# Substitutions in a nanobody against an ArsR-type protein

The target is a bacterial HTH arsR-type domain-containing protein, or possibly one domain of it. The site studied here combines helical surfaces with a loop near the N-terminus.

Target sequence: MQARATGPTIDDVFHALGDPTRRAIVERLSQRPESMSDLAAPFDMSLAAVGQHVQVLERSGLVRTEKIGRTRTCEINPLGMALARQWLEARRRLWETRFDRLADFLGENEDGAD

Starting nanobody (VHH, 122 residues): QVQLQESGGGLVQAGGSLRLSCAASGTISIDDVMGWYRQAPGKEREFVATILTNGERLYADSVKGRFTISRDNAKNTVYLQMNSLKPEDTAVYYCAVVRLSETLSLNNPSYWGQGTQVTVSS

Predicted starting complex, target first:
């Protein structure tokens, strides 16, 4: 099976978001799409360095870019964001199931302890 | 491992409606996302719709406003209500599962059903 070659993974998402600059970029793009150069302006970094961060975000599926004329526009990838959120939500639901089982166990022990 | 069975296809006149069903059985993971895809004659298979655990529904642009995905979690079944059908909607419709532990992309389902034909006449 060649599933690894077929798209971003949750590991890619965590790698991308493990960097504070990339998290700040995602926060800005959550407000509106921005050109690559406008996105670079508030960071004390070269355009090339910010471009590398955007590339990591794009590989993770969280951001997409499009060249419109001479401008490269960056924006949140709604699909990639939704799938990453779904993976996290599944972990939360699994944890809630474990917590419910623990609560049931503790309730049984309290009833039986007396 | 996962087995998918589609039903509900058929022949319908333009403007009409159909409702597709897909029941999943076998080893179902919490990471599994069920969805609908279609393949028109001479074209590549394309994404149509999916529904996420939190109830969020995602659609291809070509079907937004006309198609509605829903699910019955107790039955591991998803449904596709197709309204205002057009001849362009003619395709084999496939149910599929994307396993998010393997990929965060709807382009690479791990499991496919056998498909159900939908034909929309002019």
């Amino acid at each position: 099976m060649q599933a690894r070659a077929t798209g971003p993974t949750i590991d890619d998402v965590f790698h991308a978001l493990g960097d504070p600059t990339r998290r700040a970029i995602v926060e800005r793009l959550s407000q509106r799409p921005e050109s690559m150069s406008d996105l670079a302006a508030p960071f004390d970094m070269s355009l090339a360095a910010v471009g590398q961060h955007v590339q990591v975000l794009e590989r993770s599926g969280l951001v997409r870019t499009e060249k419109i004329g001479r401008t490269r526009t960056c924006e949140i990838n709604p699909l990639g964001m939704a799938l990453a959120r779904q993976w996290l939500e599944a972990r939360r639901r699994l944890w809630e199931t474990r917590f419910d089982r623990l609560a049931d166990f503790l309730g049984e022990n309290e009833d039986g302890a007396d | 491992q996962v087995q998918l069975q589609e039903s509900g296809g058929g022949l319908v006149q333009a403007g009409g409606s159909l409702r597709l069903s897909c029941a999943a059985s076998g080893t179902i993971s919490i990471d599994d996302v069920m969805g609908w895809y279609r393949q028109a004659p001479g074209k590549e298979r394309e994404f149509v719709a999916t529904i996420l655990t939190n109830g969020e529904r995602l659609y291809a642009d070509s079907v937004k406003g006309r198609f509605t995905i829903s699910r019955d979690n107790a039955k591991n079944t998803v449904y596709l209500q197709m309204n205002s059908l057009k001849p362009e909607d003619t395709a084999v419709y496939y149910c599929a599962v994307v396993r998010l532990s393997e990929t965060l992309s709807l382009n690479n389902p791990s499991y496919w059903g056998q498909g159900t034909q939908v034909t929309v006449s002019s």

Structures and effects on binding all come from computation, not experiment. Numbering runs sequentially along each chain rather than following an antibody scheme. Residues belong to the nanobody unless labelled as the target's, and CDR1, CDR2 and CDR3 are its binding loops. Each mutant is built on and compared with the current lead, initially the starting nanobody.

## D31Y/T53R/L58D

Problem: In CDR1, D31 forms a salt bridge with target R91. In CDR2, T53 hydrogen-bonds to target Q86 and touches target R93, while L58 grazes target L79 and A82. What does D31Y/T53R/L58D do?

Solution: Predicted affinity is about the same, so the lead stays. Y31 trades the bridge for contact with target E89, A90 and R93 and a backbone hydrogen bond to target Q86. R53 loses target R93, and D58 only grazes target L79. Gains and losses may cancel.

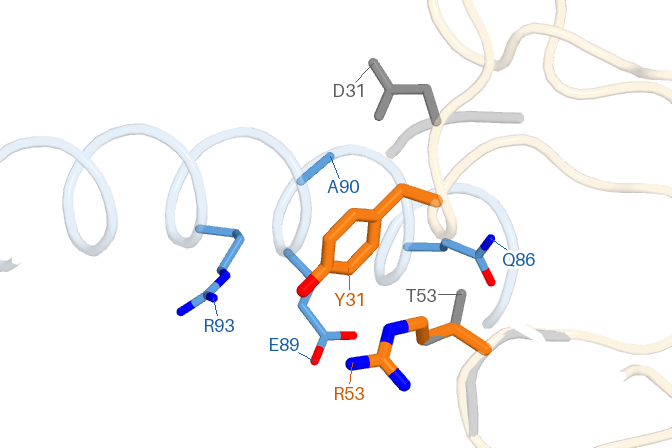
D31Y and T53R near target Q86, E89, A90 and R93, with the old binder overlaid on the new pose (old side chains gray, new orange, target blue). The close-ups each come from a single predicted structure, whose polar contacts are dashed; only those that persist from model to model count as bonds in the text.

## S105F

Problem: S105 in CDR3 lightly brushes target T6, G7, P8 and L83. How does phenylalanine fare here?

Solution: Predicted affinity is far lower, and no reliable binding pose emerges. The ring may need more room than the target loop allows.

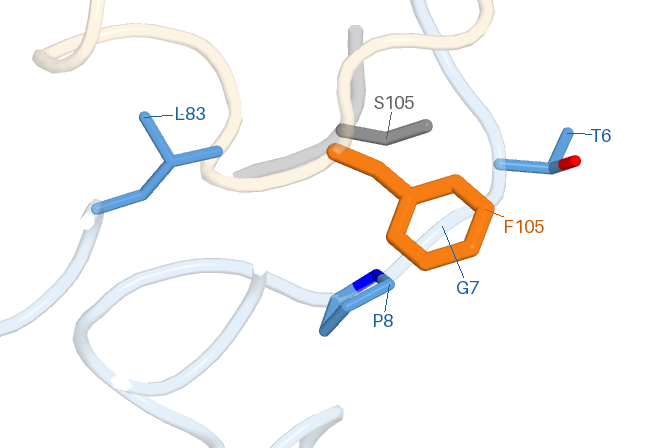
S105F beside target T6, G7, P8 and L83.

## D31N/L52G/N108Q

Problem: D31 pairs with target R91, CDR2's L52 rests against target A82 and Q86, and CDR3's N108 hydrogen-bonds to the backbone of target T6. What follows from D31N/L52G/N108Q?

Solution: The mutant has much lower predicted affinity and no dependable pose. Removing a charge, deleting a hydrophobic side chain and lengthening an amide could each contribute.

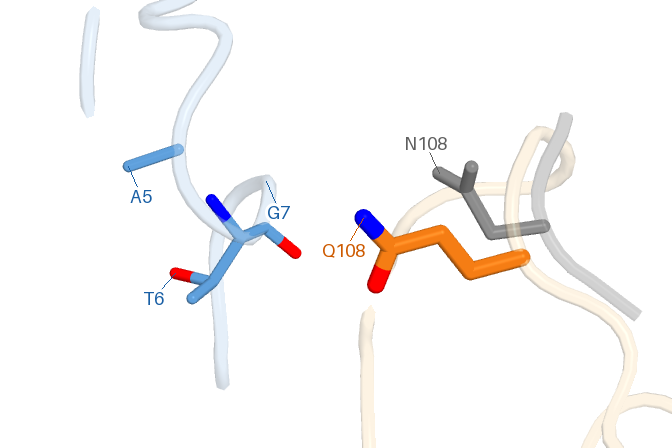
N108Q near target A5, T6 and G7.

## I30V/E102K/L104Y

Problem: I30 in CDR1 contacts target A90 and L94. In CDR3, E102 grazes target T9, while L104 sits among target T9, I10, L83 and A84, its backbone hydrogen-bonded to that of target P8. What about I30V/E102K/L104Y?

Solution: Predicted affinity falls sharply. With no credible pose, contacts cannot tell us which substitution matters.

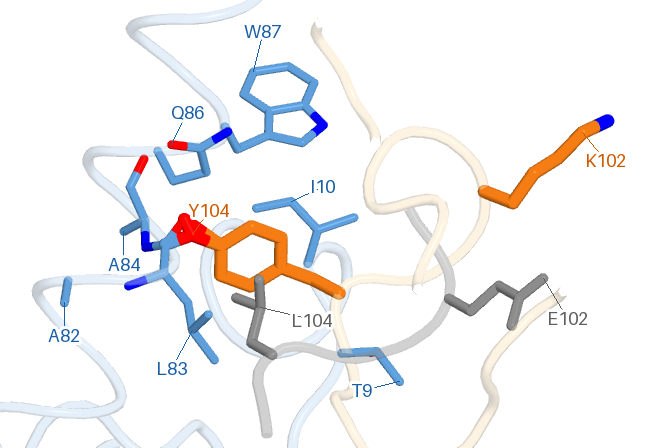
L104Y and E102K with target T9, I10, L83, A84 and W87.

## D31Y/E102D/L106D

Problem: D31 bridges to target R91, E102 skims target T9, and CDR3's L106 lies against target L79 and L83. How does D31Y/E102D/L106D compare?

Solution: It is far lower in predicted affinity, and its placement is uncertain. Putting charged D106 against two leucines is a plausible cause, though that change is not isolated.

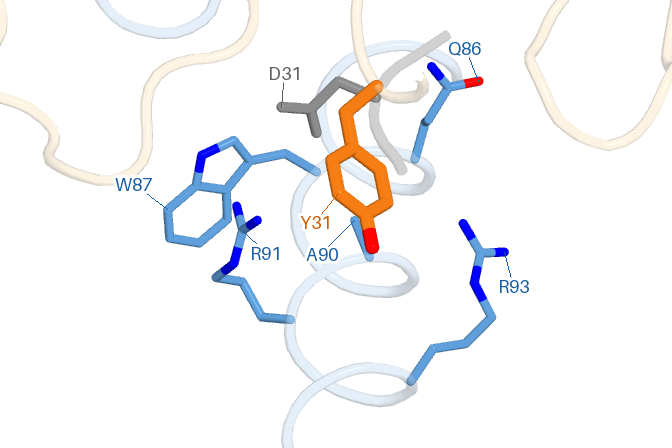
D31Y near target Q86, W87, A90, R91 and R93.

## S105R

Problem: S105 makes only glancing contact with the target's N-terminal loop and L83. What happens with flexible, charged arginine?

Solution: Predicted affinity is much lower, with no trustworthy pose. Arginine and phenylalanine differ chemically but both dwarf serine, suggesting limited space.

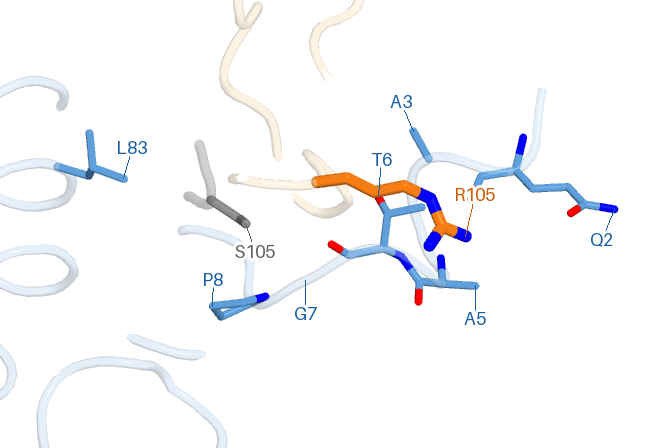
S105R overlaid on the earlier pose, near target A5, T6, G7, P8 and L83.

## I30P/L100I/L104I

Problem: I30 touches target A90 and L94, CDR3's L100 meets target Q86 and W87, and L104 nestles by target I10 and L83. What does I30P/L100I/L104I change?

Solution: Predicted affinity drops steeply. P30 loses both contacts and merely grazes target Q86. I100 touches target L83 and W87, while I104 keeps its backbone bond and reaches target V13. Lost CDR1 packing may contribute, but the effects cannot be separated.

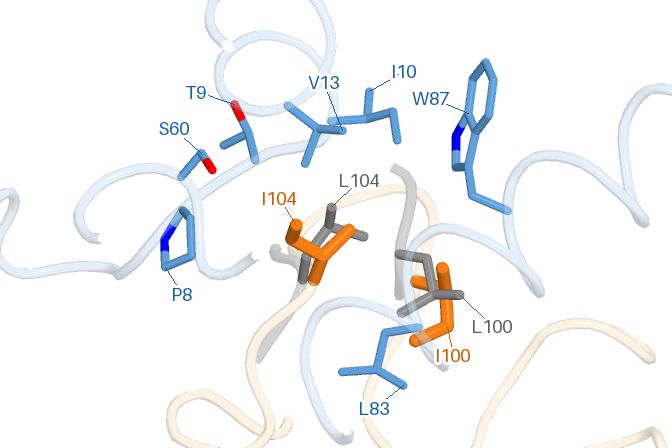
L104I and L100I among target P8, T9, I10, V13, L83 and W87.

## L104Y

Problem: L104 contacts target T9, I10, L83 and A84. What does tyrosine do on its own?

Solution: This substitution alone makes predicted affinity far lower and leaves the pose unresolved. A large ring with a polar hydroxyl probably fits poorly in this mostly hydrophobic niche.

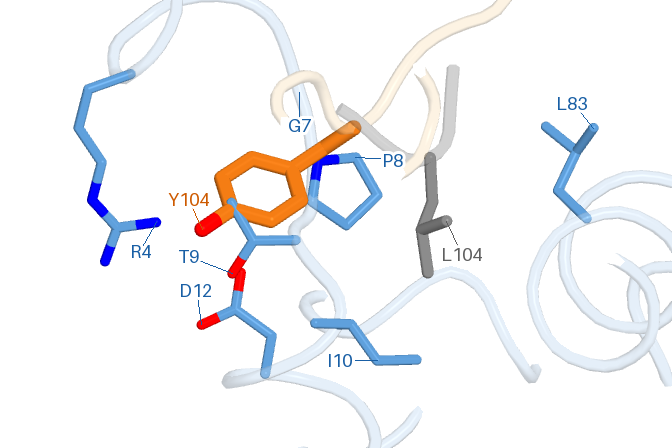
L104Y overlaid on the earlier pose, near target P8, T9, I10 and L83.

## L100P

Problem: L100 leans on target Q86 and W87. How does proline compare?

Solution: Predicted affinity is much lower, and no convincing complex is modelled. Proline shortens the side chain and constrains the backbone, which may distort CDR3.

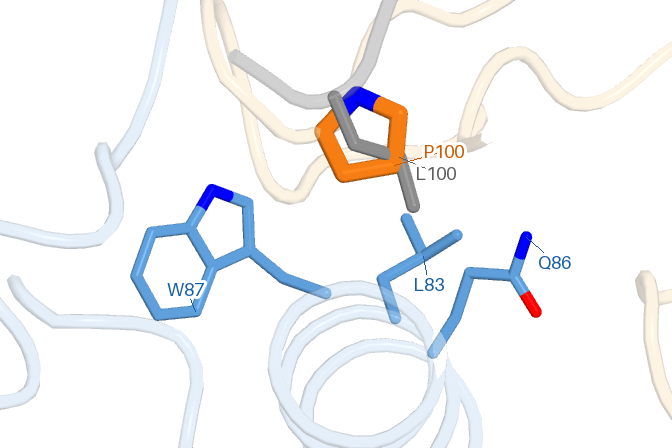
L100P beside target L83, Q86 and W87.

## L58W

Problem: L58 only just reaches target L79 and A82. What happens with tryptophan?

Solution: Predicted affinity is higher, and L58W becomes the current lead. W58 packs against target P78, L79 and A82, although T53 loses contact with target R93. The broad ring likely covers a hydrophobic patch that leucine leaves exposed.

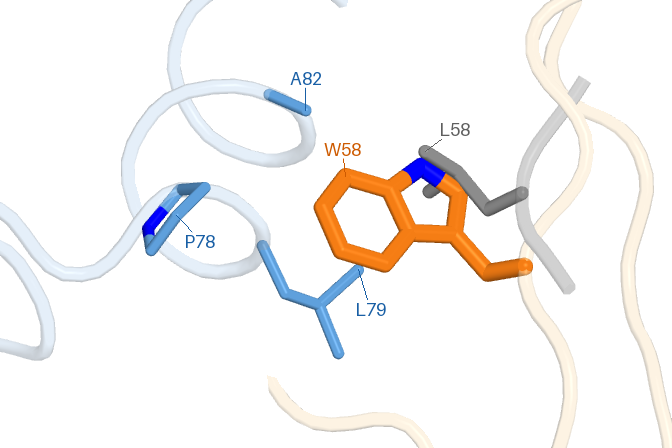
L58W with target P78, L79 and A82.

## D31H/S101W/L104F

Problem: D31 pairs with target R91, CDR3's S101 brushes target W87, and L104 occupies the niche by target I10 and L83. What comes of D31H/S101W/L104F?

Solution: The result is far lower predicted affinity, without a reliable pose. F104 may crowd the niche, as proposed for tyrosine, but the other substitutions could also matter.

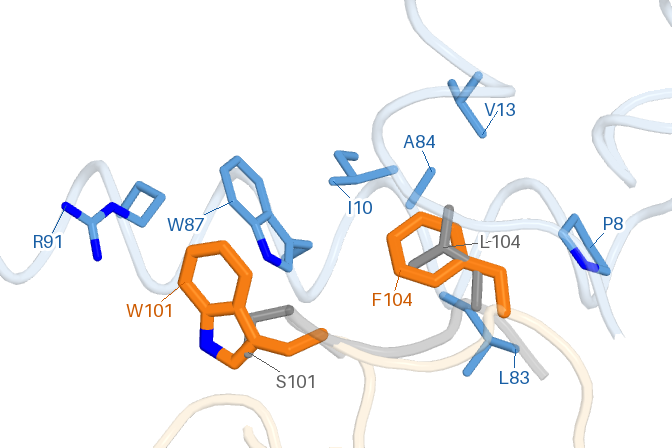
L104F and S101W near target I10, V13, L83, A84 and W87.

## L106F

Problem: L106 sits against target L79 and L83. How does a larger hydrophobic residue, phenylalanine, fare?

Solution: Predicted affinity is much lower. F106 keeps target L79 but loses target L83, and L52 loses target Q86, although framework F47 gains target L79. Shape appears to matter here as well as hydrophobicity.

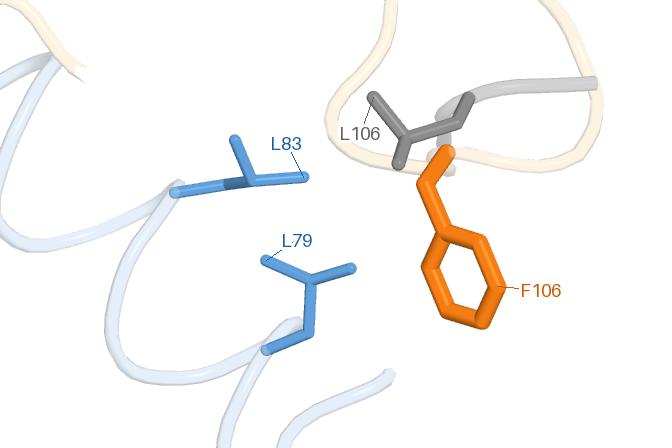
L106F beside target L79 and L83.

## S29R/S101N/N108T

Problem: S29 in CDR1 has no lasting target contact, S101 grazes target W87, and N108 hydrogen-bonds to the backbone of target A5 and T6. What does S29R/S101N/N108T do?

Solution: Predicted affinity is essentially unchanged, and the lead stands. R29 finds no steady partner, N101 hydrogen-bonds to target W87, and T108 retains only the bond to target T6. The gain at 101 may offset the loss at 108.

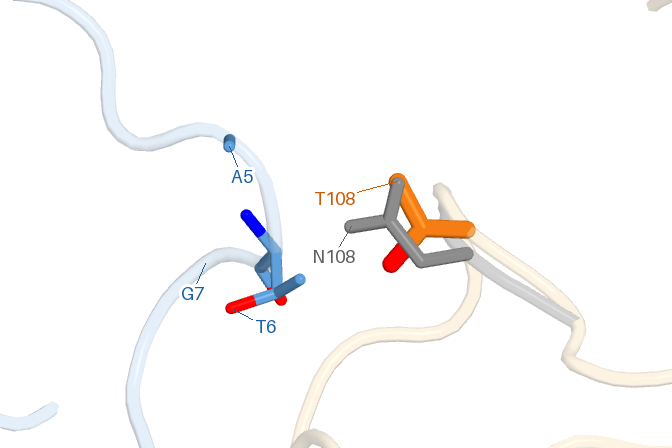
N108T near target A5, T6 and G7.

## L100I/S101T/S105D

Problem: In the current lead, L100 contacts target L83, Q86 and W87. S101 skims target W87, and S105 the target loop. What is the effect of L100I/S101T/S105D?

Solution: Predicted affinity ends up far lower. I100 loses target L83, T101 makes only faint contacts, and D105 presses on target G7 and P8. T103 and N108 both lose contacts with target T6, so the combination may shift CDR3.

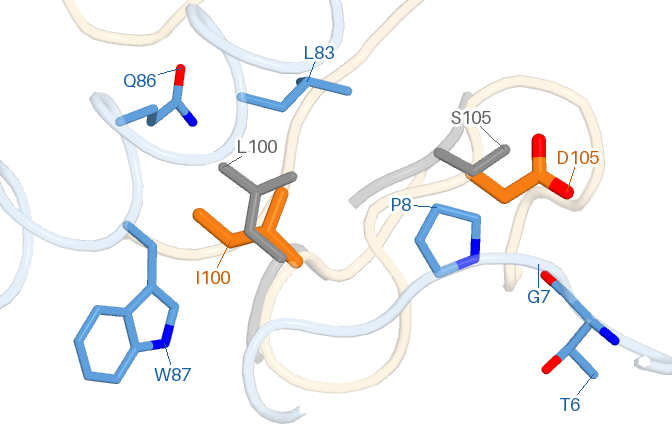
L100I and S105D with target T6, G7, P8, L83, Q86 and W87.

## D32R

Problem: D32 in CDR1 has marginal contact with target Q86. What does reversing its charge with arginine do?

Solution: Predicted affinity hardly moves, so the substitution is not kept. R32 makes a backbone hydrogen bond to target Q86. Its side chain finds no partner, which may explain why charge matters little.

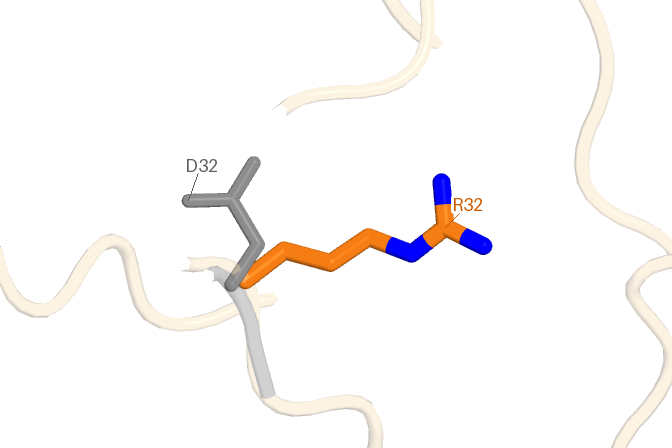
D32R, with no target residue close enough to draw.

## T53D/S101N/L104I

Problem: T53 hydrogen-bonds to target Q86, S101 brushes target W87, and L104 contacts target T9, I10, L83 and A84. How does T53D/S101N/L104I compare?

Solution: With higher predicted affinity, this mutant becomes the current lead, retaining W58. D53 forms salt bridges with target R85 and R93, while E56 gives up its bridge to target R85. N101 hydrogen-bonds to target W87, and I104 adds target V13 to leucine's contacts. An acid between two arginines is chemically appealing, but no single substitution can claim the gain.

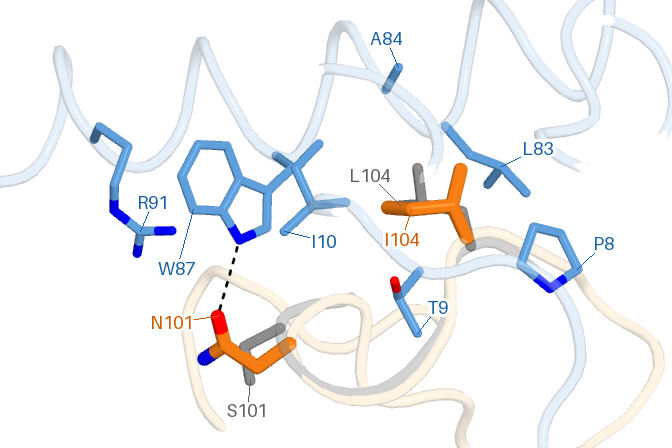
L104I and S101N among target P8, I10, L83, A84 and W87.

## D32W/L100F/N101L

Problem: D32 grazes target Q86, L100 rests on target L83, Q86 and W87, and N101 hydrogen-bonds to that tryptophan. What follows from D32W/L100F/N101L?

Solution: Predicted affinity is lower, so the lead is retained. W32 remains peripheral, F100 swaps packing against target W87 for a backbone bond to target R91, and L101 bonds to target W87 through its backbone. Despite new contacts elsewhere in CDR3, T103 loses its hydrogen bonds to target T6 and P8, suggesting a less favorable loop arrangement.

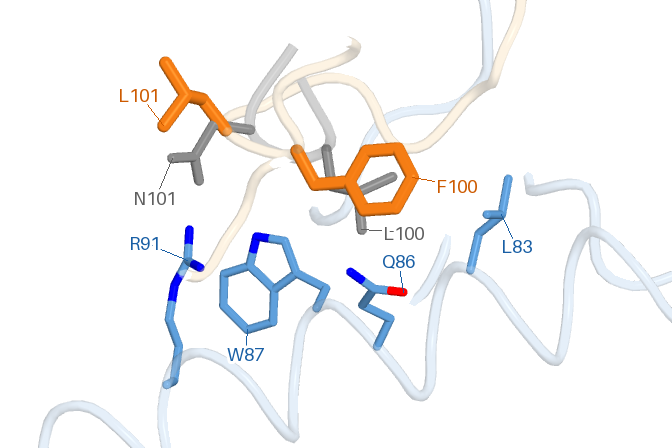
L100F and N101L near target L83, Q86, W87 and R91.

## The final design: T53D/L58W/S101N/L104I

The best design overall carries these four substitutions. Its predicted affinity is higher than the starting nanobody's, and its interface is modelled with moderate confidence.

Final sequence: QVQLQESGGGLVQAGGSLRLSCAASGTISIDDVMGWYRQAPGKEREFVATILDNGERWYADSVKGRFTISRDNAKNTVYLQMNSLKPEDTAVYYCAVVRLNETISLNNPSYWGQGTQVTVSS

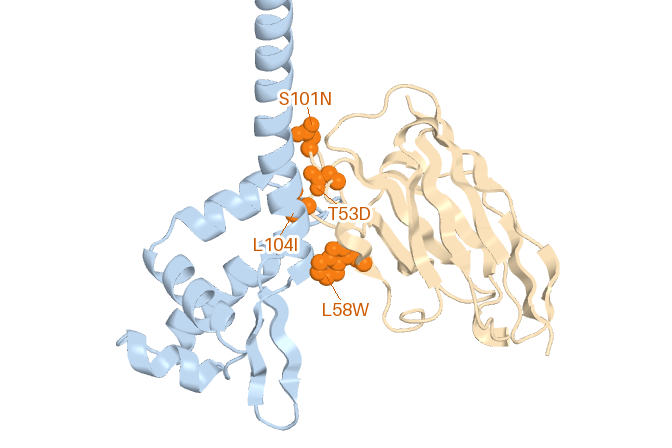
The final complex, with the target pale blue, the binder pale orange and side chains that differ from the start as orange spheres.

## What this target wants from a binder

The predictions favor an aliphatic CDR3 core around target L83: leucine at 100 and 106, and leucine or isoleucine at 104. Small serine suits 105, while T103, I104 and N108 hydrogen-bond to the target loop's backbone.

Around that core, tryptophan at 58 suits target P78, L79 and A82. Aspartate at 53, facing target R85 and R93, and asparagine at 101, facing target W87, are favored together with I104. The best model also keeps hydrophobic I30 against target A90 and L94, and acidic D31 beside target R91.

The predictions argue against proline at 100, tyrosine at 104, bulky residues at 105 and phenylalanine at 106, each of which alone makes predicted affinity far lower.